The binder covered a surface of its target, a Roadblock/LAMTOR2 domain-containing protein, where a helix lay beside an exposed strand edge, with hydrophobic side chains between them. The binder's first strand paired with that edge, and its helix rested against the target's helix.

Target sequence: MEQFLNEYVTELYSNVSGAISVSLVSTLDGSILAYKAREGVDNRLASSYQLEIFRNAILSFENTEGLNNKTVDDVSIVYQGQTHLIGLLQSKKILDHIILDDTANVGMAKLLIRKIRTEAEKKSF

Starting binder: ETVLIEIDYTGEDGKDESVVLEVEVDDDGETTVKMFDKDGEEIKDPSDELKETMAEAIKKWVEDENN

Structure prediction before any mutation:
Amino acid sequence: MEQFLNEYVTELYSNVSGAISVSLVSTLDGSILAYKAREGVDNRLASSYQLEIFRNAILSFENTEGLNNKTVDDVSIVYQGQTHLIGLLQSKKILDHIILDDTANVGMAKLLIRKIRTEAEKKSF
Amino acid sequence: ETVLIEIDYTGEDGKDESVVLEVEVDDDGETTVKMFDKDGEEIKDPSDELKETMAEAIKKWVEDENN
Repeated sequence: MEQFLNEYVTELYSNVSGAISVSLVSTLDGSILAYKAREGVDNRLASSYQLEIFRNAILSFENTEGLNNKTVDDVSIVYQGQTHLIGLLQSKKILDHIILDDTANVGMAKLLIRKIRTEAEKKSF
Repeated sequence: ETVLIEIDYTGEDGKDESVVLEVEVDDDGETTVKMFDKDGEEIKDPSDELKETMAEAIKKWVEDENN
């Protein structure tokens, strides 16, 4: 499990242009399961906040007429020139958090991340 | 400061949809929220629950990140 998660994080980090950091967060307890980032960058604390933000997006949809029958797939946040991409994998057990710098093509990054995530889930997350 | 949040979701027909929130935090710490559909058109009567829940979560993250 640990080696597989480290390979997944490394694949995301290495293949997504503009990636600053990649974190995997346990939805069970908020712990950081795997992490890869540029030298000197530690965004682990910020990743814990992303779990709460994602949970609040789900809760907000559940409590809103017209949205309570919809499924939240991903959350994207642009803040201070960086883009945070947040999504769930492995039947809602793991949250991935990718931070992109301002050189990234966010649309292409989303597509590539979904492809890599889908491939990883086929390999028995 | 301005934070843009896009929530991507799957509709009843299985198609990808999105809603965008623009959260602005002014110098006094007050927040304002605007919402837009996937076409960039402002939603004039957005849900108070979605606005308030997301604005509070974003505000907390921004405040703690800057401390």

All structures and binding effects described here were computed, and only experiments could confirm them. Each mutant was built on and compared with the baseline, the best design up to that point. Residues belong to the binder unless identified as the target's.

## Mutant 1

The mutant carrying I7V, T53K and I58W was predicted to bind more weakly than the starting design. On the first strand, V7 touched target V75 instead of A57. In the helix, K53 lost target S60, and the bulky W58 reached target Y79. That bulk may have displaced the start of the strand, since E1 and V3 stopped leaning on target Y79 and L4 lost its backbone bond to target V78.

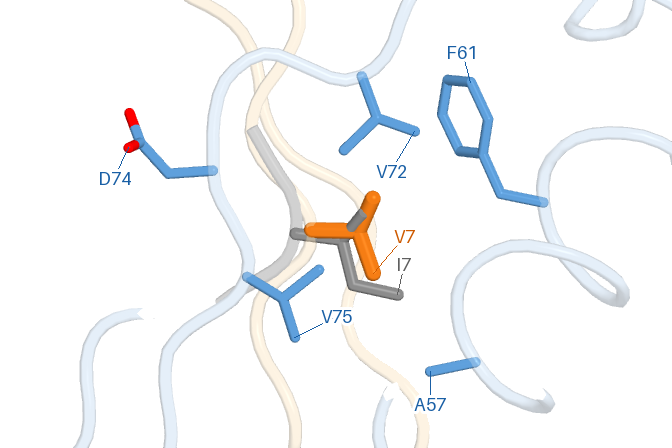
I7V near target A57, F61, V72 and V75, with the old side chain gray, the new one orange and target residues blue. Dashes in these pictures mark polar contacts in a single prediction; a bond that most other predictions lack is treated as absent in the text.

## Mutant 2

Together, D8F and Y9E made predicted binding far weaker. F8 preserved its strand pairing but gave up the salt bridge to target K110. E9 formed a salt bridge with target K70 but abandoned target F61 and L67, hydrophobic residues that probably suited an aromatic ring better than a carboxylate.

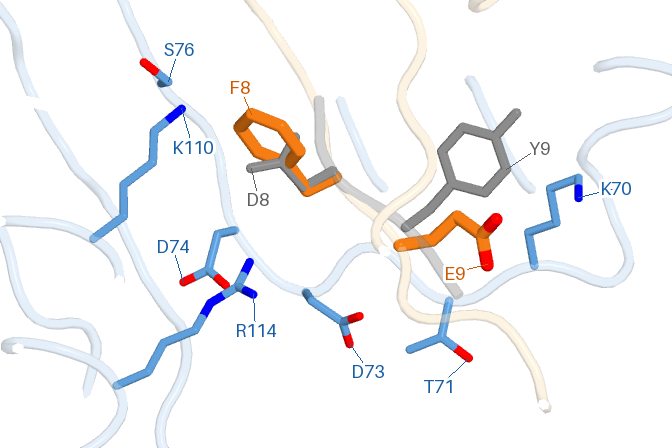
D8F and Y9E beside target K70, D73, D74 and K110.

## Mutant 3

With T10I and A57V, the design was predicted to bind more tightly and became the baseline. In the helix, V57 met target E52 and I53, whereas alanine had touched target N56. On the strand, I10 rested against target D73 but lost threonine's hydrogen bonds, a cost that valine's added nonpolar surface may have outweighed.

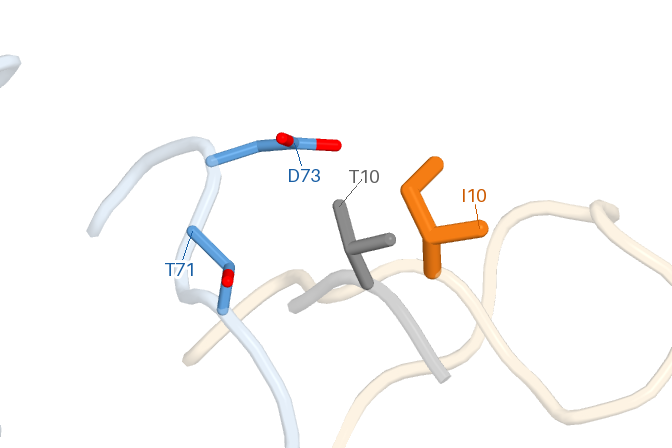
T10I beside target T71 and D73.

## Mutant 4

E1I with M54F weakened predicted binding. Isoleucine could not supply the hydrogen bond that E1 had made to target Y79, and hardly reached that ring. In the helix, F54 kept target N56 and A57 and added I53. Either the lost polar contact or the stiffer, larger side chain could have been responsible.

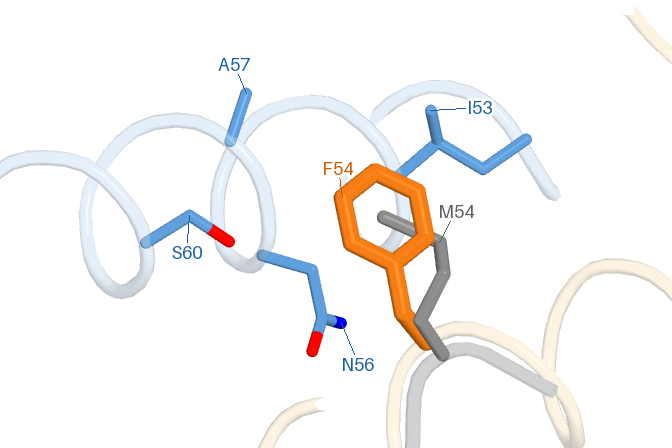
M54F against target I53, N56 and A57.

## Mutant 5

S47Q, W61L and N66T gave a design predicted to bind far more weakly. W61 had reached from the helix to target Y49, I53, I77, Y79 and H84, whereas leucine only grazed target I53. T66 also lost hydrogen bonds to target Y79 and Q80, while loop residue Q47 gained contacts with target T64 and E65. Emptying the tryptophan's site seemed the likeliest cause, though it was not tested alone.

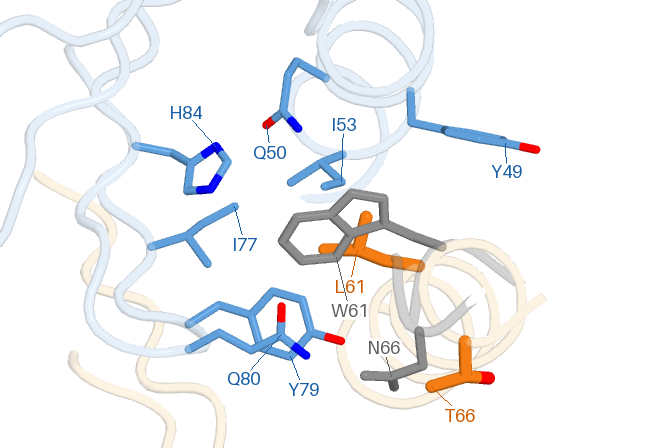
W61L and N66T among target Y49, I53, I77, Y79, Q80 and H84.

## Mutant 6

Predicted binding tightened with E12D, L50V and T53K, and all were carried forward. In the loop, D12 retained the salt bridge to target K70. In the helix, V50 added target S60 to its contacts with L59 and N63, and K53 lay against target L59, where threonine had only skimmed target N56. M54 also gained target I53 and K60 bonded to target Y49, suggesting a better-seated helix.

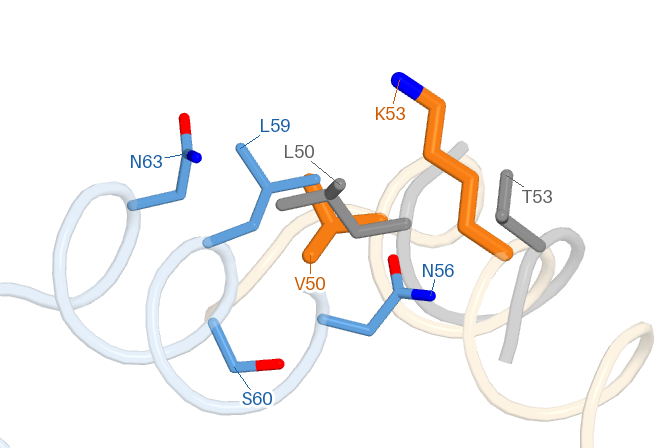
L50V and T53K facing target N56, L59, S60 and N63.

## Mutant 7

The combination of L4M, I5S and V57F was predicted to bind far more weakly than the new baseline. M4 maintained the backbone bond to target V78. The small, polar S5 largely lost isoleucine's contact with target I77, and F57 kept target E52 but lost I53. Poorer hydrophobic contact from both strand and helix plausibly explained the drop.

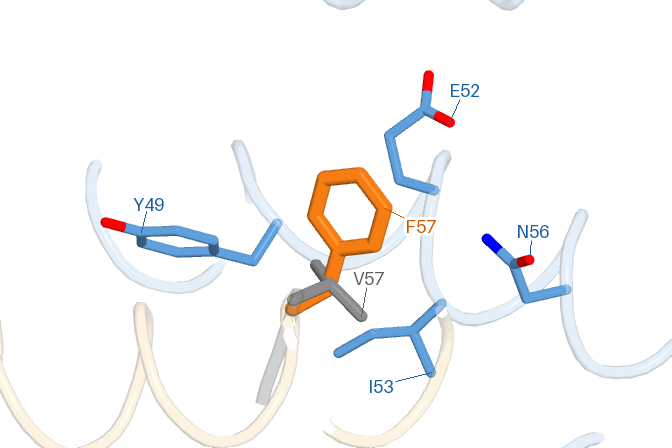
V57F near target Y49, E52, I53 and N56.

## Mutant 8

V3M and D45K led to weaker predicted binding. On the strand, M3 kept target Y79 and added I77. In the loop, K45 removed a like-charge pairing with target E65 but drew away from target T64, and elsewhere M54 lost target A57. These mixed changes offered no clear explanation.

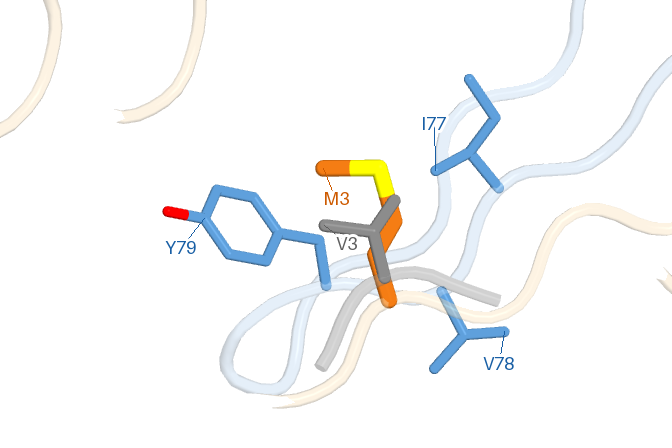
V3M beside target I77, V78 and Y79.

## Mutant 9

With I5M and M35V, the binder was predicted to bind far more weakly. M5 reached beyond target I77 to I53 and V75, while V35, on the third strand, lost methionine's faint contacts with target S60, T64 and L67. The local contacts did not account for so large a fall, although losses at E1, K60 and D64 hinted at a wider shift.

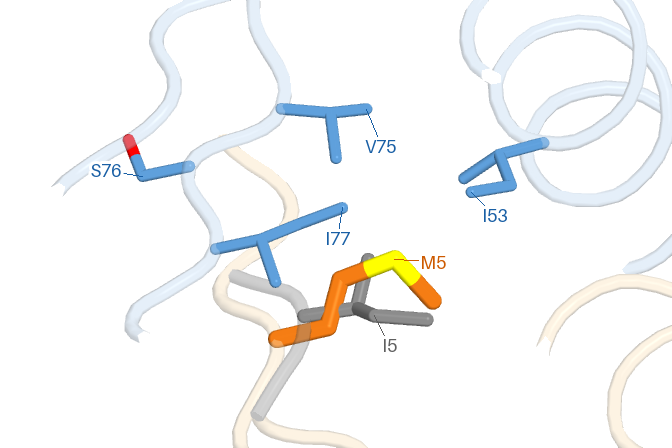
I5M among target I53, V75, S76 and I77.

## Mutant 10

D12E and E65R left predicted binding about the same, so the baseline stood. Either acid at position 12 paired with target K70. Near the helix end, R65 stayed against target Y79 and added hydrogen bonds to target Q80 and Q82. These were perhaps offset by lost bonds from E1 to target Q80 and from K60 to target Y49.

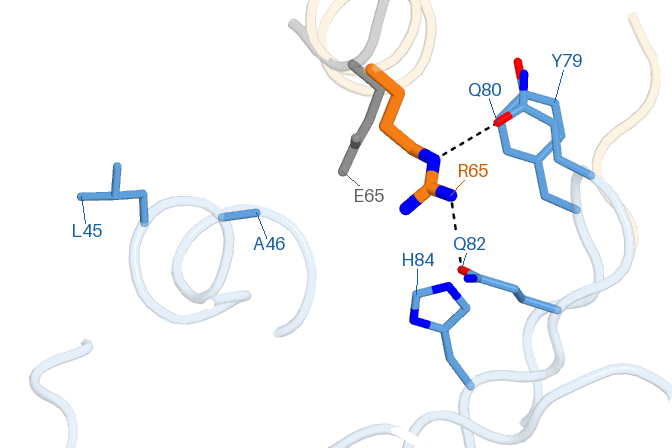
E65R near target Y79, Q80 and Q82.

## Mutant 11

A mutant with I7V, D8G and I43V was predicted to bind about as tightly as the baseline and was not kept. V7 retained target A57, F61 and V72 and added V75, while loop residue V43 shed only marginal contacts. G8 preserved the backbone bonds to target D73 and D74 without the salt bridges to target K110 and R114. Relief of aspartate's repulsion with target D74 may have balanced that loss.

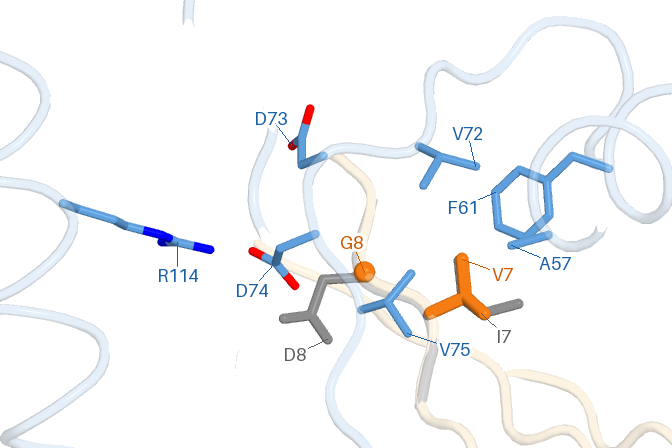
D8G and I7V with target A57, F61, V72, D73, D74 and R114.

## Mutant 12

Binding was predicted to weaken with I7Y, D8H and I58V. Y7 exchanged target V72 for V75, and H8 traded aspartate's salt bridges for a hydrogen bond to target S76. In the helix, the shorter V58 no longer reached target I53. E6 also lost its salt bridge to target K110, so both charged and nonpolar losses may have contributed.

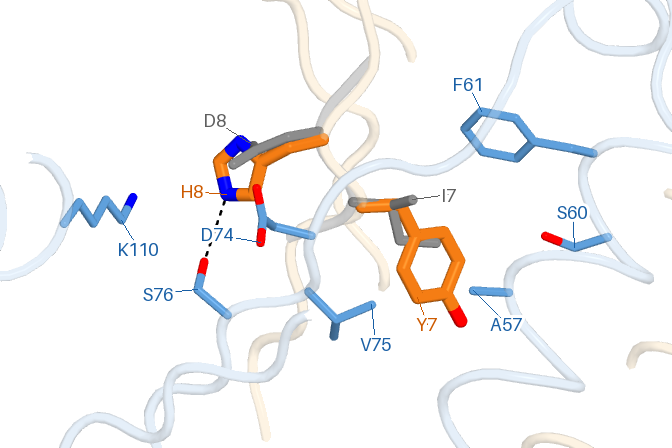
D8H and I7Y near target A57, F61, D74, V75 and S76.

## Mutant 13

The D8K and E65V mutant was predicted to bind more weakly. K8 paired with target D73, but it forfeited the salt bridges to target K110 and R114 and put a positive charge near that arginine. V65 lost contact with target Y79. The charge reversal was a plausible cause, but could not be separated from the change in the helix.

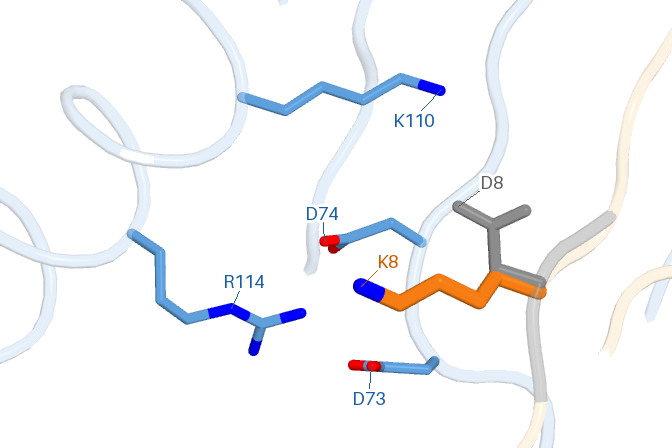
D8K among target D73, D74, K110 and R114.

## Mutant 14

Pairing D8H with V57N weakened predicted binding. H8 made hydrogen bonds to target S76 and K110 in place of salt bridges, and E6 again lost its pairing with target K110. N57 hydrogen-bonded to target N56 but left target E52 and I53, probably a poor exchange for valine's nonpolar contact.

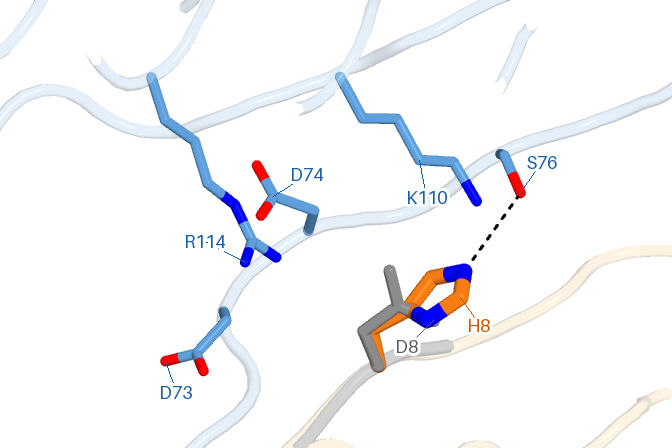
D8H beside target D74, S76, K110 and R114.

## Mutant 15

I10T and P46F produced a design predicted to bind more tightly, which became the baseline. The restored T10 hydrogen-bonded to target D73, which isoleucine had by then only brushed, and D16 regained a salt bridge to target R114. In the loop, F46 lay against target S60, whereas proline had touched target S60 and N63. A hydroxyl likely suited the target aspartate, though neither substitution was isolated, and mutant 3 had improved while losing that threonine.

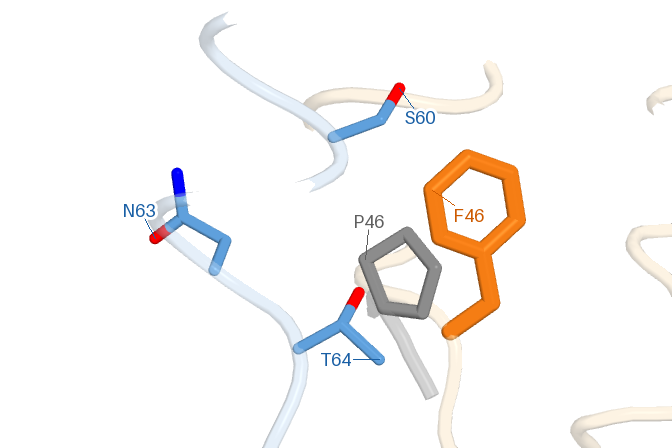
P46F near target S60, N63 and T64.

## Mutant 16

With E1I and D12M, the design was predicted to bind far more weakly. I1 lost the hydrogen bonds to target Y79 and Q80, and M12 could not form the salt bridge to target K70. The nonpolar replacements appeared to remove polar anchors at both ends of the first strand.

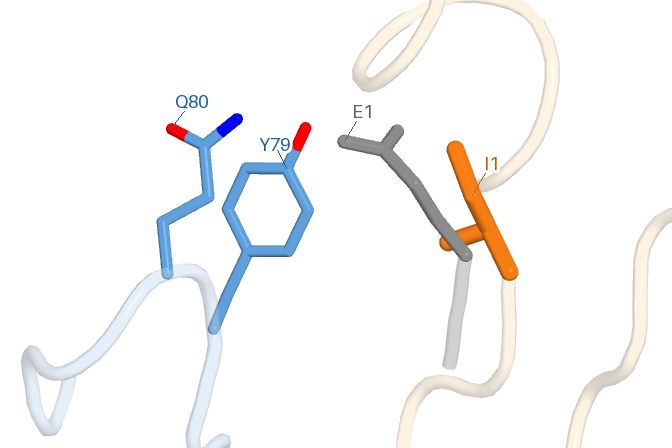
E1I beside target Y79 and Q80.

## The resulting design

Mutant 15 was the best overall and was predicted to bind far more tightly than the starting design. It differed by E12D, P46F, L50V, T53K and A57V, with position 10 back at threonine.

Final binder: ETVLIEIDYTGDDGKDESVVLEVEVDDDGETTVKMFDKDGEEIKDFSDEVKEKMAEVIKKWVEDENN

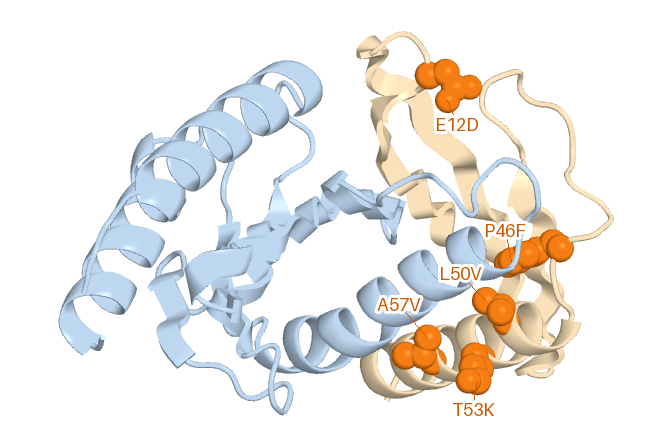
The final complex, with the target pale blue, the binder pale orange and side chains that differ from the start as orange spheres.

## What the predictions favored

The predictions favored a first strand paired through its backbone with the target edge from D73 to V78. Hydrophobic or aromatic side chains at V3, I5, I7 and Y9 covered target Y79, I77, V72 and F61. Around them, the preferred groups were polar: E1 for target Y79 and Q80, T10 for target D73, E6 for target K110, and either acid at position 12 for target K70. Position 8 accepted aspartate or, in one combination, glycine, whereas every mutant with a larger residue there was predicted to bind more weakly.

On the helix, the models favored a large aromatic at W61, spanning the target's helix and sheet. Compact hydrophobic residues suited the target helix, with V50 near target L59 and S60, and V57 and I58 joining M54 on target I53. K53 and loop residue F46 accompanied predicted gains, though K53 also appeared in a predicted loss.

The predictions argued against shrinking W61, putting serine at position 5 or glutamate at 9, using phenylalanine or asparagine at 57, and making positions 1 and 12 nonpolar. Extra reach was not enough either, since methionine at 3 or 5, phenylalanine at 54 and tryptophan at 58 all touched more of the target in mutants predicted to bind more weakly. Because every mutant combined substitutions, these preferences for individual positions remained inferences.